Engineer: The target is a DUF5666 domain-containing protein from Streptomyces: MSEYGNGFACTAGAEDFTATAHRHGKGGRRVTVKGTCACRTPGYRLQLDLASPPIVPVPEELHLELAEVAPTGTVAQVITPTDVEGEFEIGDEVERVVIRNRNITVLVKEG

The starting nanobody, numbered sequentially along its chain, is: QVQLQESGGGLVQAGGSLRLSCAASGNSSSLEVMGWYRQAPGKEREFVAAIDSGGSTEYADSVKGRFTISRDNAKNTVYLQMNSLKPEDTAVYYCASLRYGYWGQGTQVTVSS

Computed backbone of the complex, before any changes:
């Protein structure tokens, strides 16, 4: 089981995420990244964003960040599975997704 | 779809200079971060330099102070000015749309001693 810490309220490991690429019409290739993370409390919302700074030194990688939005007010101290999903345009060279702030790498599978 | 076309490669003596160009087409988000990679014979493709649409740059340590990346957003063109060239700079140089993984076909740079 992944540990909490380092300012994160939700655990995240590579095994918690999938990345699946699809090609739709003239829009090019897109990847859907999905995960379920264990958050310390209910009420967290998770979001996948393109990483900042945006420069990626390896064109085979799409770099993202996993953002946590904390609940407001008093919440139960119950570990709560919390889903996240994002969809991103990618070129043909992209083979893996890196969640930069969690140091996670997820291989892209073709759907 | 992004299309990238490099030009400006060639043969140059050590200590010389070359300027590479990359003409790009595609939507503005796909061209937000552009850069150059190179691949020497028998080696993995490696990062050289990148630039975003706002002009912020990054360079590999091996080229800092010698290479300058720039861009002309109106022309959708990215440049790599290479000065003080060394034989170890010999490679095929690729233009790339970073973050999104699009590549050009490459242009050969050969630096003779």
């Amino acid at each position: 089981m992944s540990e909490y810490g380092n300012g994160f309220a939700c655990t995240a490991g590579a095994e918690d995420f999938t990345a699946t690429a699809h090609r739709h019409g003239k829009g090019g290739r897109r990847v859907t990244v999905k995960g379920t993370c264990a958050c310390r409390t209910p009420g967290y919302r998770l979001q996948l964003d393109l990483a900042s700074p945006p420069i990626v030194p390896v064109p085979e990688e799409l770099h993202l960040e996993l953002a946590e939005v904390a609940p407001t007010g008093t919440v139960a101290q119950v570990i709560t599975p919390t889903d996240v999903e994002g969809e991103f345009e990618i070129g043909d060279e992209v083979e893996r997704v890196v969640i930069r702030n969690r140091n996670i790498t997820v291989l892209v599978k073709e759907g | 779809q992004v299309q990238l076309q490099e030009s400006g490669g060639g043969l140059v003596q050590a200590g010389g200079s070359l300027r590479l160009s990359c003409a790009a087409s595609g939507n503005s988000s796909s061209l937000e971060v552009m850069g150059w990679y190179r691949q020497a014979p028998g080696k993995e493709r490696e990062f050289v330099a990148a630039i975003d649409s706002g002009g912020s740059t990054e360079y590999a340590d091996s080229v800092k102070g010698r290479f300058t990346i720039s861009r002309d957003n109106a022309k959708n063109t990215v440049y790599l000015q290479m000065n003080s060239l060394k034989p170890e700079d010999t490679a095929v140089y690729y233009c790339a749309s970073l973050r999104y993984g699009y590549w050009g076909q490459g242009t050969q740079v050969t630096v003779s001693s």

Analyst: None of these binders has been made or tested; all structures and outcomes are predictions.

Engineer: Is S30->I/E58->W/Y100->N in the binder harmful or helpful to the complex?

Analyst: Very helpful, by prediction, and this variant becomes the parent. In CDR1, S30 only grazes target E89, whereas I30 packs against it. In CDR2, E58 rests on target I55, while W58 covers P54 too, a nonpolar patch suited to a broad ring. In CDR3, N100 trades tyrosine's packing on target E89 for a hydrogen bond to its backbone, keeping the main-chain bond to target G91. No single substitution can take the credit.

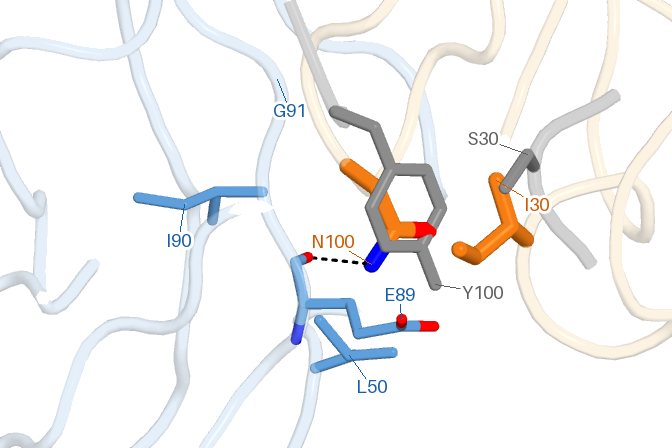
Y100->N and S30->I, old side chains gray and new ones orange, with target L50, E89, I90 and G91 in blue. Throughout, dashed lines are the polar contacts of just the one model drawn; the text counts only contacts that most of the models share.

Engineer: Does V33->L/Y102->L make the binder any less effective?

Analyst: Yes, far less in the prediction, so the parent stays. Binder V33 sits against target P54, while binder Y102 lies on target I90 and G91 and hydrogen-bonds to the I90 backbone. The variant has no reliable placement, so the leucines' contacts are unknown. Crowding at 33 or losing the ring at 102 could be responsible.

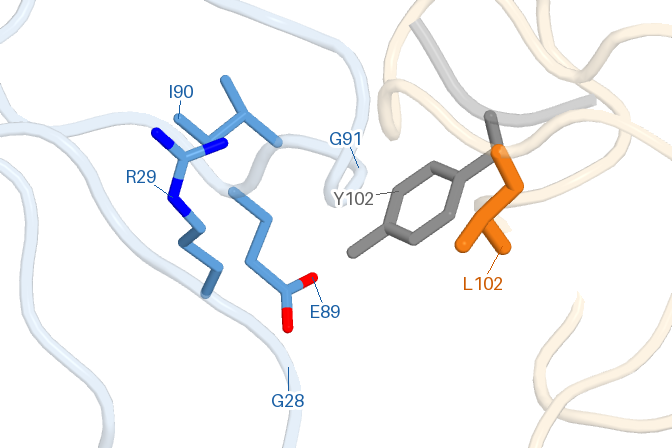
Y102->L laid onto the parent's pose, near target E89, I90 and G91.

Engineer: Characterise the effect of I30->K/Y102->N on binding.

Analyst: Unfavourable: predicted binding suffers badly. Lysine might seem a natural partner for target E89, where binder I30 packs, but no dependable complex emerges to support a salt bridge. Asparagine also lacks the broad face that binder Y102 lays on target I90 and G91, so either change may be costly.

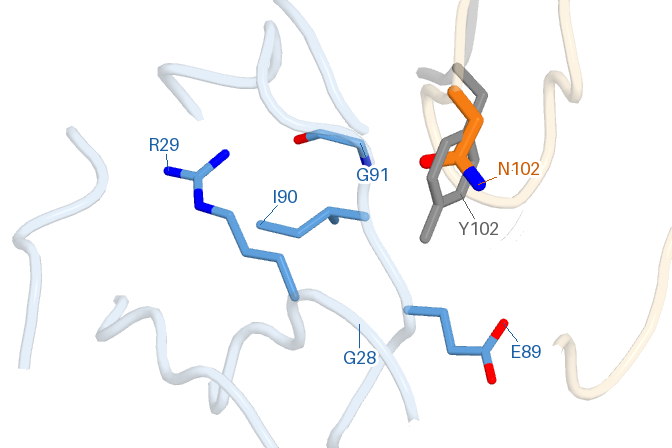
Y102->N beside target E89, I90 and G91.

Engineer: Should I worry about what N27->K/I30->Y/N100->L does to binding?

Analyst: Yes, binding is predicted to worsen sharply. All these binder positions meet target E89: N27 brushes it, I30 packs against it and N100 bonds to its backbone. Leucine's side chain cannot make that bond, but with the variant's position uncertain, the blame cannot be divided.

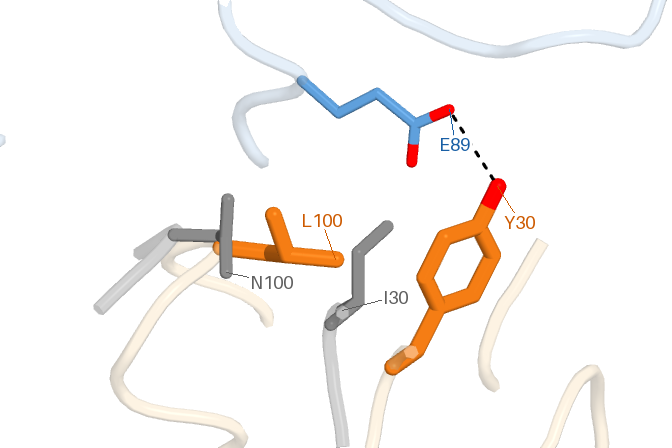
N100->L and I30->Y around target E89.

Engineer: Does R99->Y on its own help or harm the complex?

Analyst: It harms the modelled complex greatly. Binder R99, in CDR3, lies against target L50 and P54 and hydrogen-bonds to the backbone of target A51. The tyrosine variant finds no convincing fit. Perhaps a rigid ring cannot follow the path of arginine's long, flexible chain.

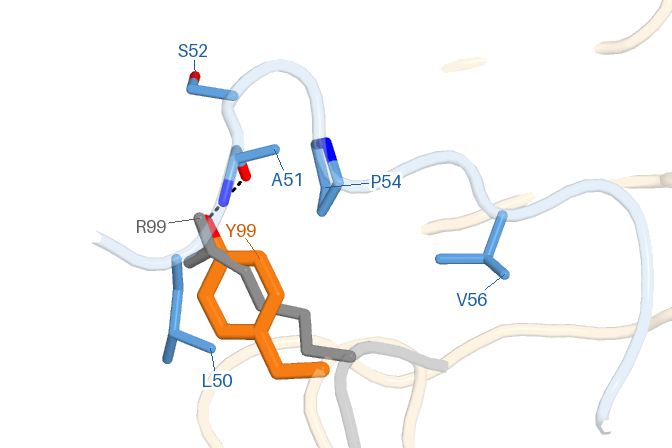
R99->Y near target L50, A51 and P54.

Engineer: Does V33->L/L98->R/Y102->A render the binder less effective?

Analyst: Yes, it is expected to be much less effective, with no clear bound arrangement. In the parent, V33 and L98 cover target P54 and I55 respectively. Arginine would bring charge to that nonpolar patch, and alanine removes the ring covering target I90 and G91. Both are plausible costs, and the leucine at 33 may contribute.

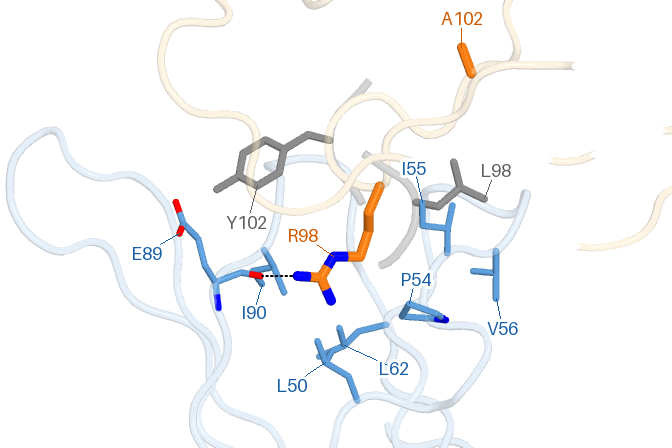
L98->R and Y102->A with target P54, I55, V56 and I90.

Engineer: How would you characterise W58->Y?

Analyst: Unfavourable: computed binding drops, though not drastically. Tyrosine still meets target P54 and I55, as tryptophan does, but the binder's framework Y37 loses its packing on target V58 and P59. I infer that the larger ring helps seat the binder so that this neighbouring stretch also fits. W58 stays.

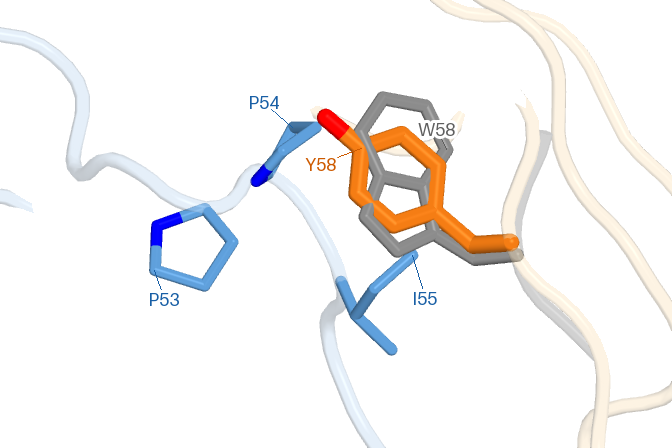
W58->Y beside target P53, P54 and I55.

Engineer: Is I30->L/L98->W/G101->S anything to worry about?

Analyst: Yes, predicted binding falls steeply, and the variant cannot be placed with confidence. The parent's I30 rests on target E89 and its L98 on target I55, while its G101 skims target P59, G91, E93 and V94. Extra bulk at 98 or 101 could crowd CDR3, though the reshaped side chain at 30 may matter too.

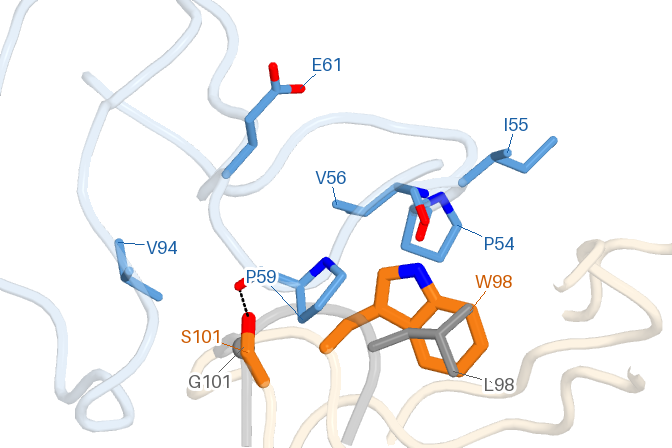
L98->W and G101->S with target I55, V56, P59 and V94.

Engineer: Is I30->P helpful or harmful?

Analyst: Very harmful, according to the prediction. Binder I30 leans on target E89, and with proline there is no trustworthy pose to compare. Proline restricts the backbone and removes its amide hydrogen, so it may distort CDR1 as well as giving up isoleucine's reach.

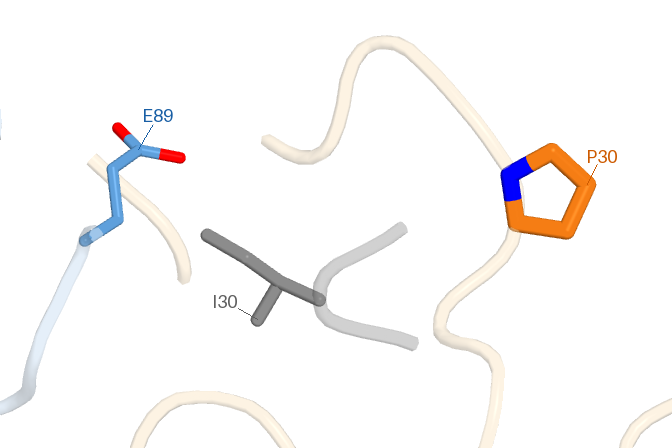
I30->P laid onto the parent's pose, beside target E89.

Engineer: Does N100->D/G101->H reduce the binder's effectiveness?

Analyst: Yes, the expected loss is large, and the new contacts are unresolved. Binder N100 hydrogen-bonds to the backbone of target E89. Aspartate has a similar shape, but cannot donate that bond and brings negative charge near a glutamate. Histidine meanwhile adds a ring where binder G101 has no side chain. Either could unsettle the loop.

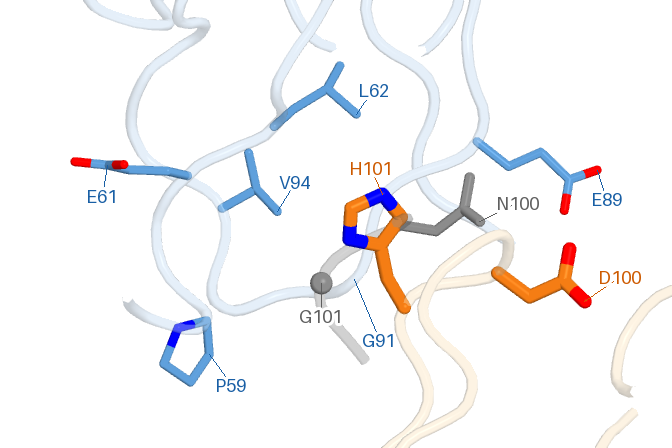
G101->H and N100->D with target P59, E89, G91 and V94.

Engineer: Describe the effect of Y102->F on binding.

Analyst: Favourable: predicted binding improves, and this becomes the parent. Removing the hydroxyl gives up the hydrogen bond to the target's I90 backbone, yet the ring stays on target I90 and G91 and now reaches E89 too. That suggests aromatic packing matters more here than the polar bond.

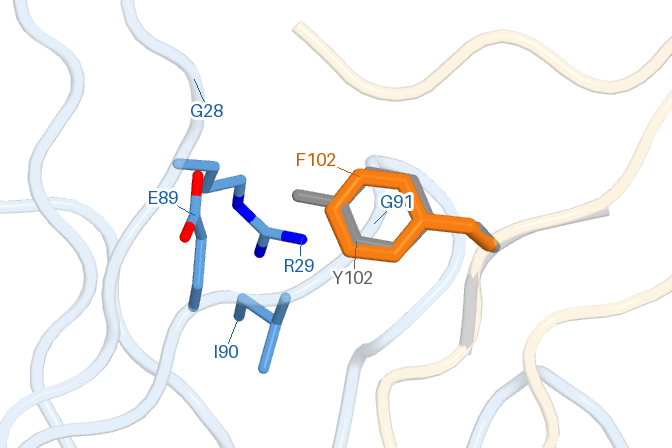
Y102->F with target G28, R29, E89, I90 and G91.

Engineer: Should L98->H/R99->Y/N100->T concern me?

Analyst: Yes, binding is predicted to be far worse than the new parent's, with no settled pose. In that parent, L98 only grazes target P54, I55 and V56, but R99 bonds to the backbone of target L50 and A51, and N100 to that of target E89. Replacing this whole CDR3 segment probably disturbs its fit along the target's main chain.

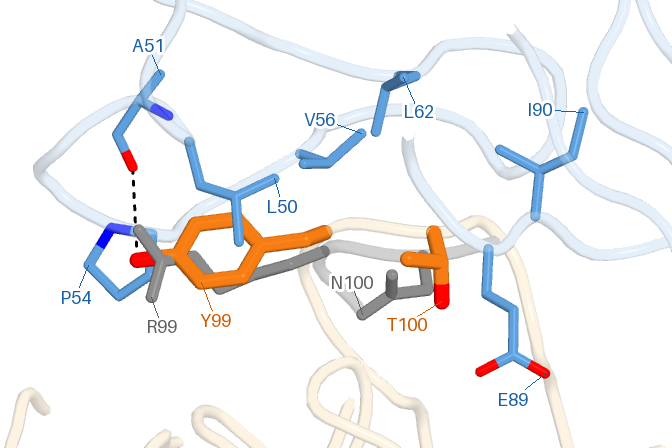
R99->Y and N100->T near target L50, A51, P54 and E89.

Engineer: Does I30->S/W58->Y harm or help the complex?

Analyst: It does substantial harm in the prediction. Binder S30 hydrogen-bonds to target E89 in place of isoleucine's packing, and binder Y58 keeps the contacts with target P54 and I55. W58->Y alone costs less on the earlier parent, which hints that serine's bond is a poor exchange for nonpolar cover.

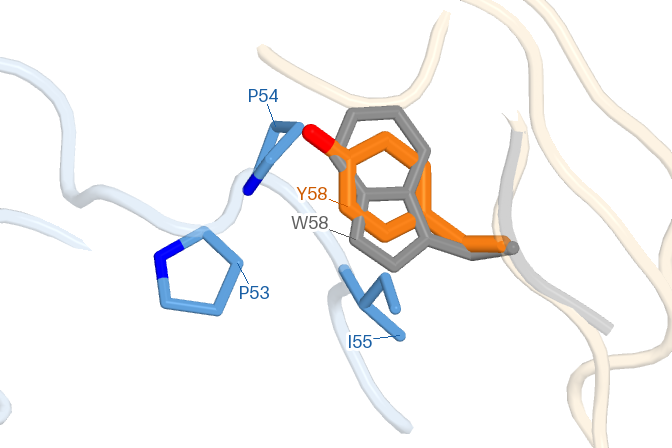
W58->Y next to target P53, P54 and I55.

Engineer: Is the binder less effective with R99->Y/N100->T?

Analyst: Yes, far less as modelled, and again its placement is unclear. Keeping binder L98 does not rescue this pair. Tyrosine may miss arginine's bonds to target L50 and A51, and the shorter, branched threonine may not reach the backbone of target E89, but threonine's own effect is not isolated.

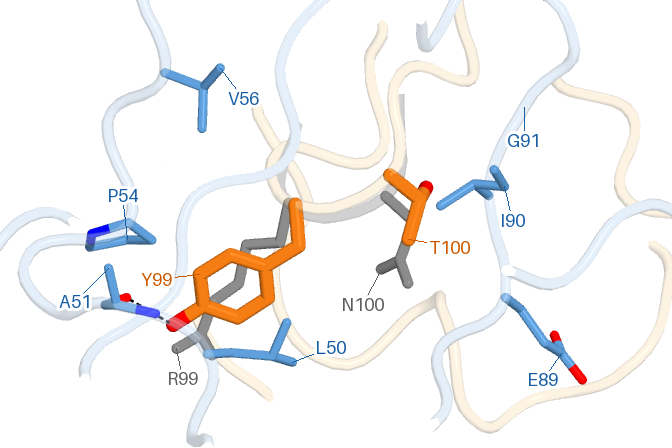
R99->Y and N100->T with target L50, A51, E89 and G91.

Engineer: Characterise R99->Y alone, now on the parent carrying F102.

Analyst: Strongly unfavourable for predicted binding. This time there is a pose to read: tyrosine packs against target L50, A51 and P54, but arginine's backbone bonds to L50 and A51 are gone. Binder framework R45 also loses contact with target P59. The ring apparently fits locally at the expense of polar contacts and seating elsewhere.

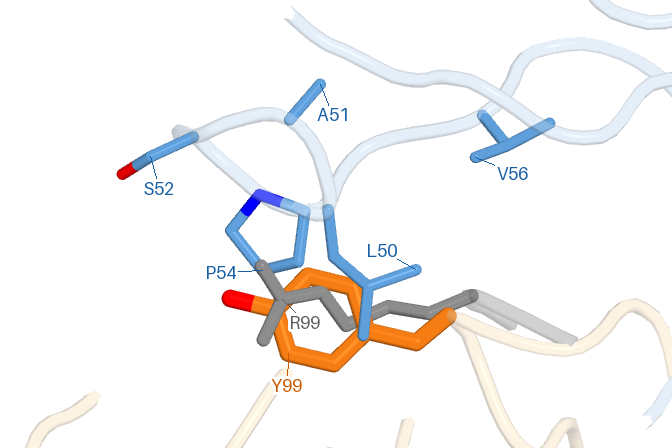
R99->Y among target L50, A51, S52, P54 and V56.

Engineer: Need I worry about R99->L/G101->Y?

Analyst: Yes, binding is expected to deteriorate greatly, and no credible complex emerges. Leucine could offer nonpolar contact to target L50 and P54, but none of arginine's side-chain hydrogen bonds. Binder G101 lightly touches target P59, G91 and V94, where a tyrosine may lack room.

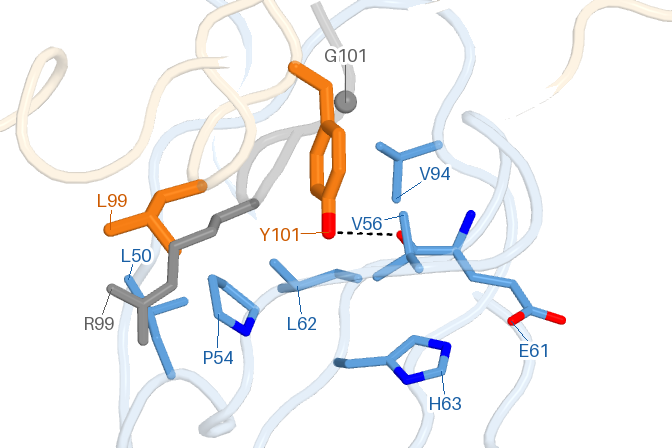
R99->L and G101->Y with target L50, P54, L62 and V94.

Engineer: Is I30->V/R99->G harmful or helpful?

Analyst: Harmful by prediction, though less so than the other variants replacing R99. Binder V30 still packs against target E89. Glycine gives up arginine's side-chain contacts but forms a main-chain hydrogen bond with target P54, while binder W58 loses its packing on that proline. The new bond may partly compensate.

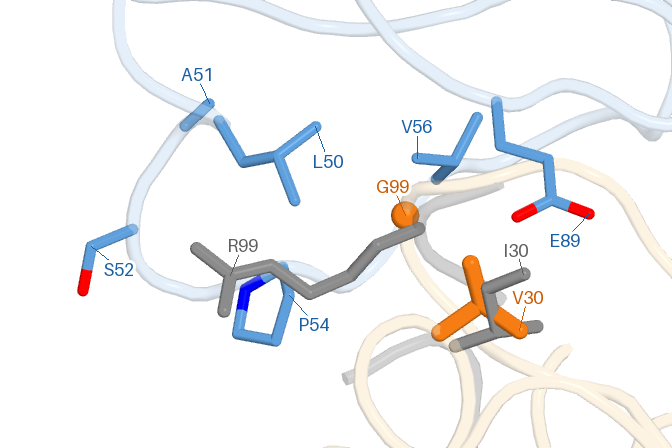
R99->G and I30->V near target L50, A51, P54 and E89.

Engineer: Does M34->L/L98->S leave the binder less effective?

Analyst: No, it is predicted to be far more effective, and both substitutions are kept. Where binder L98 merely brushes target P54, I55 and V56, serine sits against V56 and hydrogen-bonds to its backbone. Binder W103 gains contact with target P57, although binder R99 loses its bonds to target L50 and A51. Neither methionine nor leucine at 34 touches the target steadily. Serine offers the visible explanation, but an indirect contribution from L34 cannot be excluded.

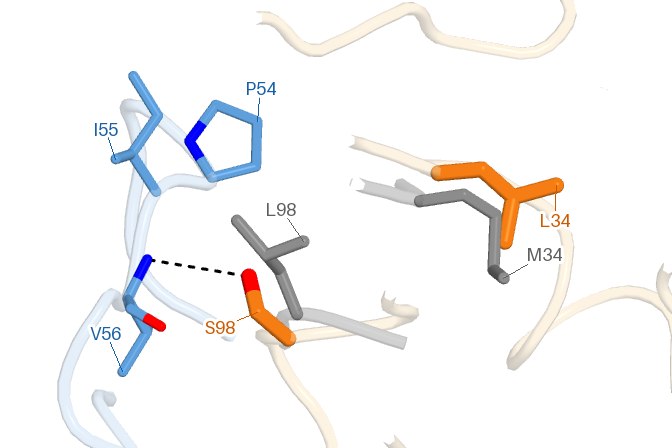
L98->S and M34->L with target P54, I55 and V56.

Engineer: Which design comes out best overall?

Analyst: That last variant, with predicted binding far better than the start's. It carries S30->I/M34->L/E58->W/L98->S/Y100->N/Y102->F, and its sequence is: QVQLQESGGGLVQAGGSLRLSCAASGNSSILEVLGWYRQAPGKEREFVAAIDSGGSTWYADSVKGRFTISRDNAKNTVYLQMNSLKPEDTAVYYCASSRNGFWGQGTQVTVSS

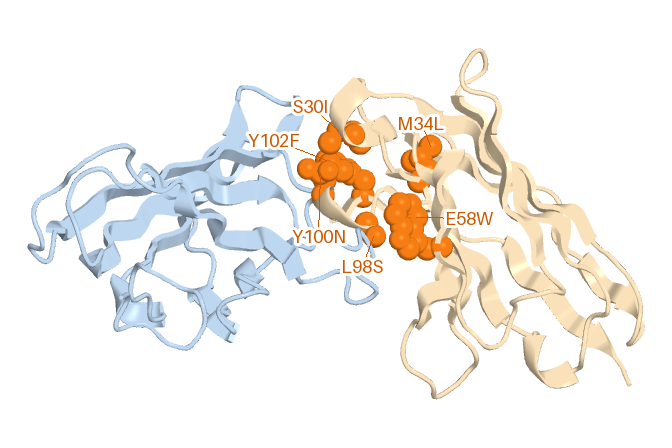
The final complex, target pale blue and binder pale orange, with side chains that differ from the start as orange spheres.

Engineer: So what does this target want from a binder?

Analyst: The predictions favour nonpolar cover combined with small polar side chains that reach exposed backbone. Along the target loop from P54 to P59, that means a broad tryptophan at binder 58 and serine at 98, in company with L34. Binder V33 and framework Y37, R45, F47 and W103 line the same loop. Arginine is preferred at binder 99, against target L50 and P54, perhaps for its flexible reach, since the best design does without its hydrogen bonds.

Along target E89 to G91, they favour isoleucine at binder 30, asparagine at 100 for backbone bonding and phenylalanine at 102 for flat packing, with binder N27 bonding to target E89.

They argue against proline at binder 30 and tyrosine at 58 or 99. Enlarging binder 33, 98 or 101, or removing the ring at 102, also fares poorly, though that evidence comes only from combined substitutions.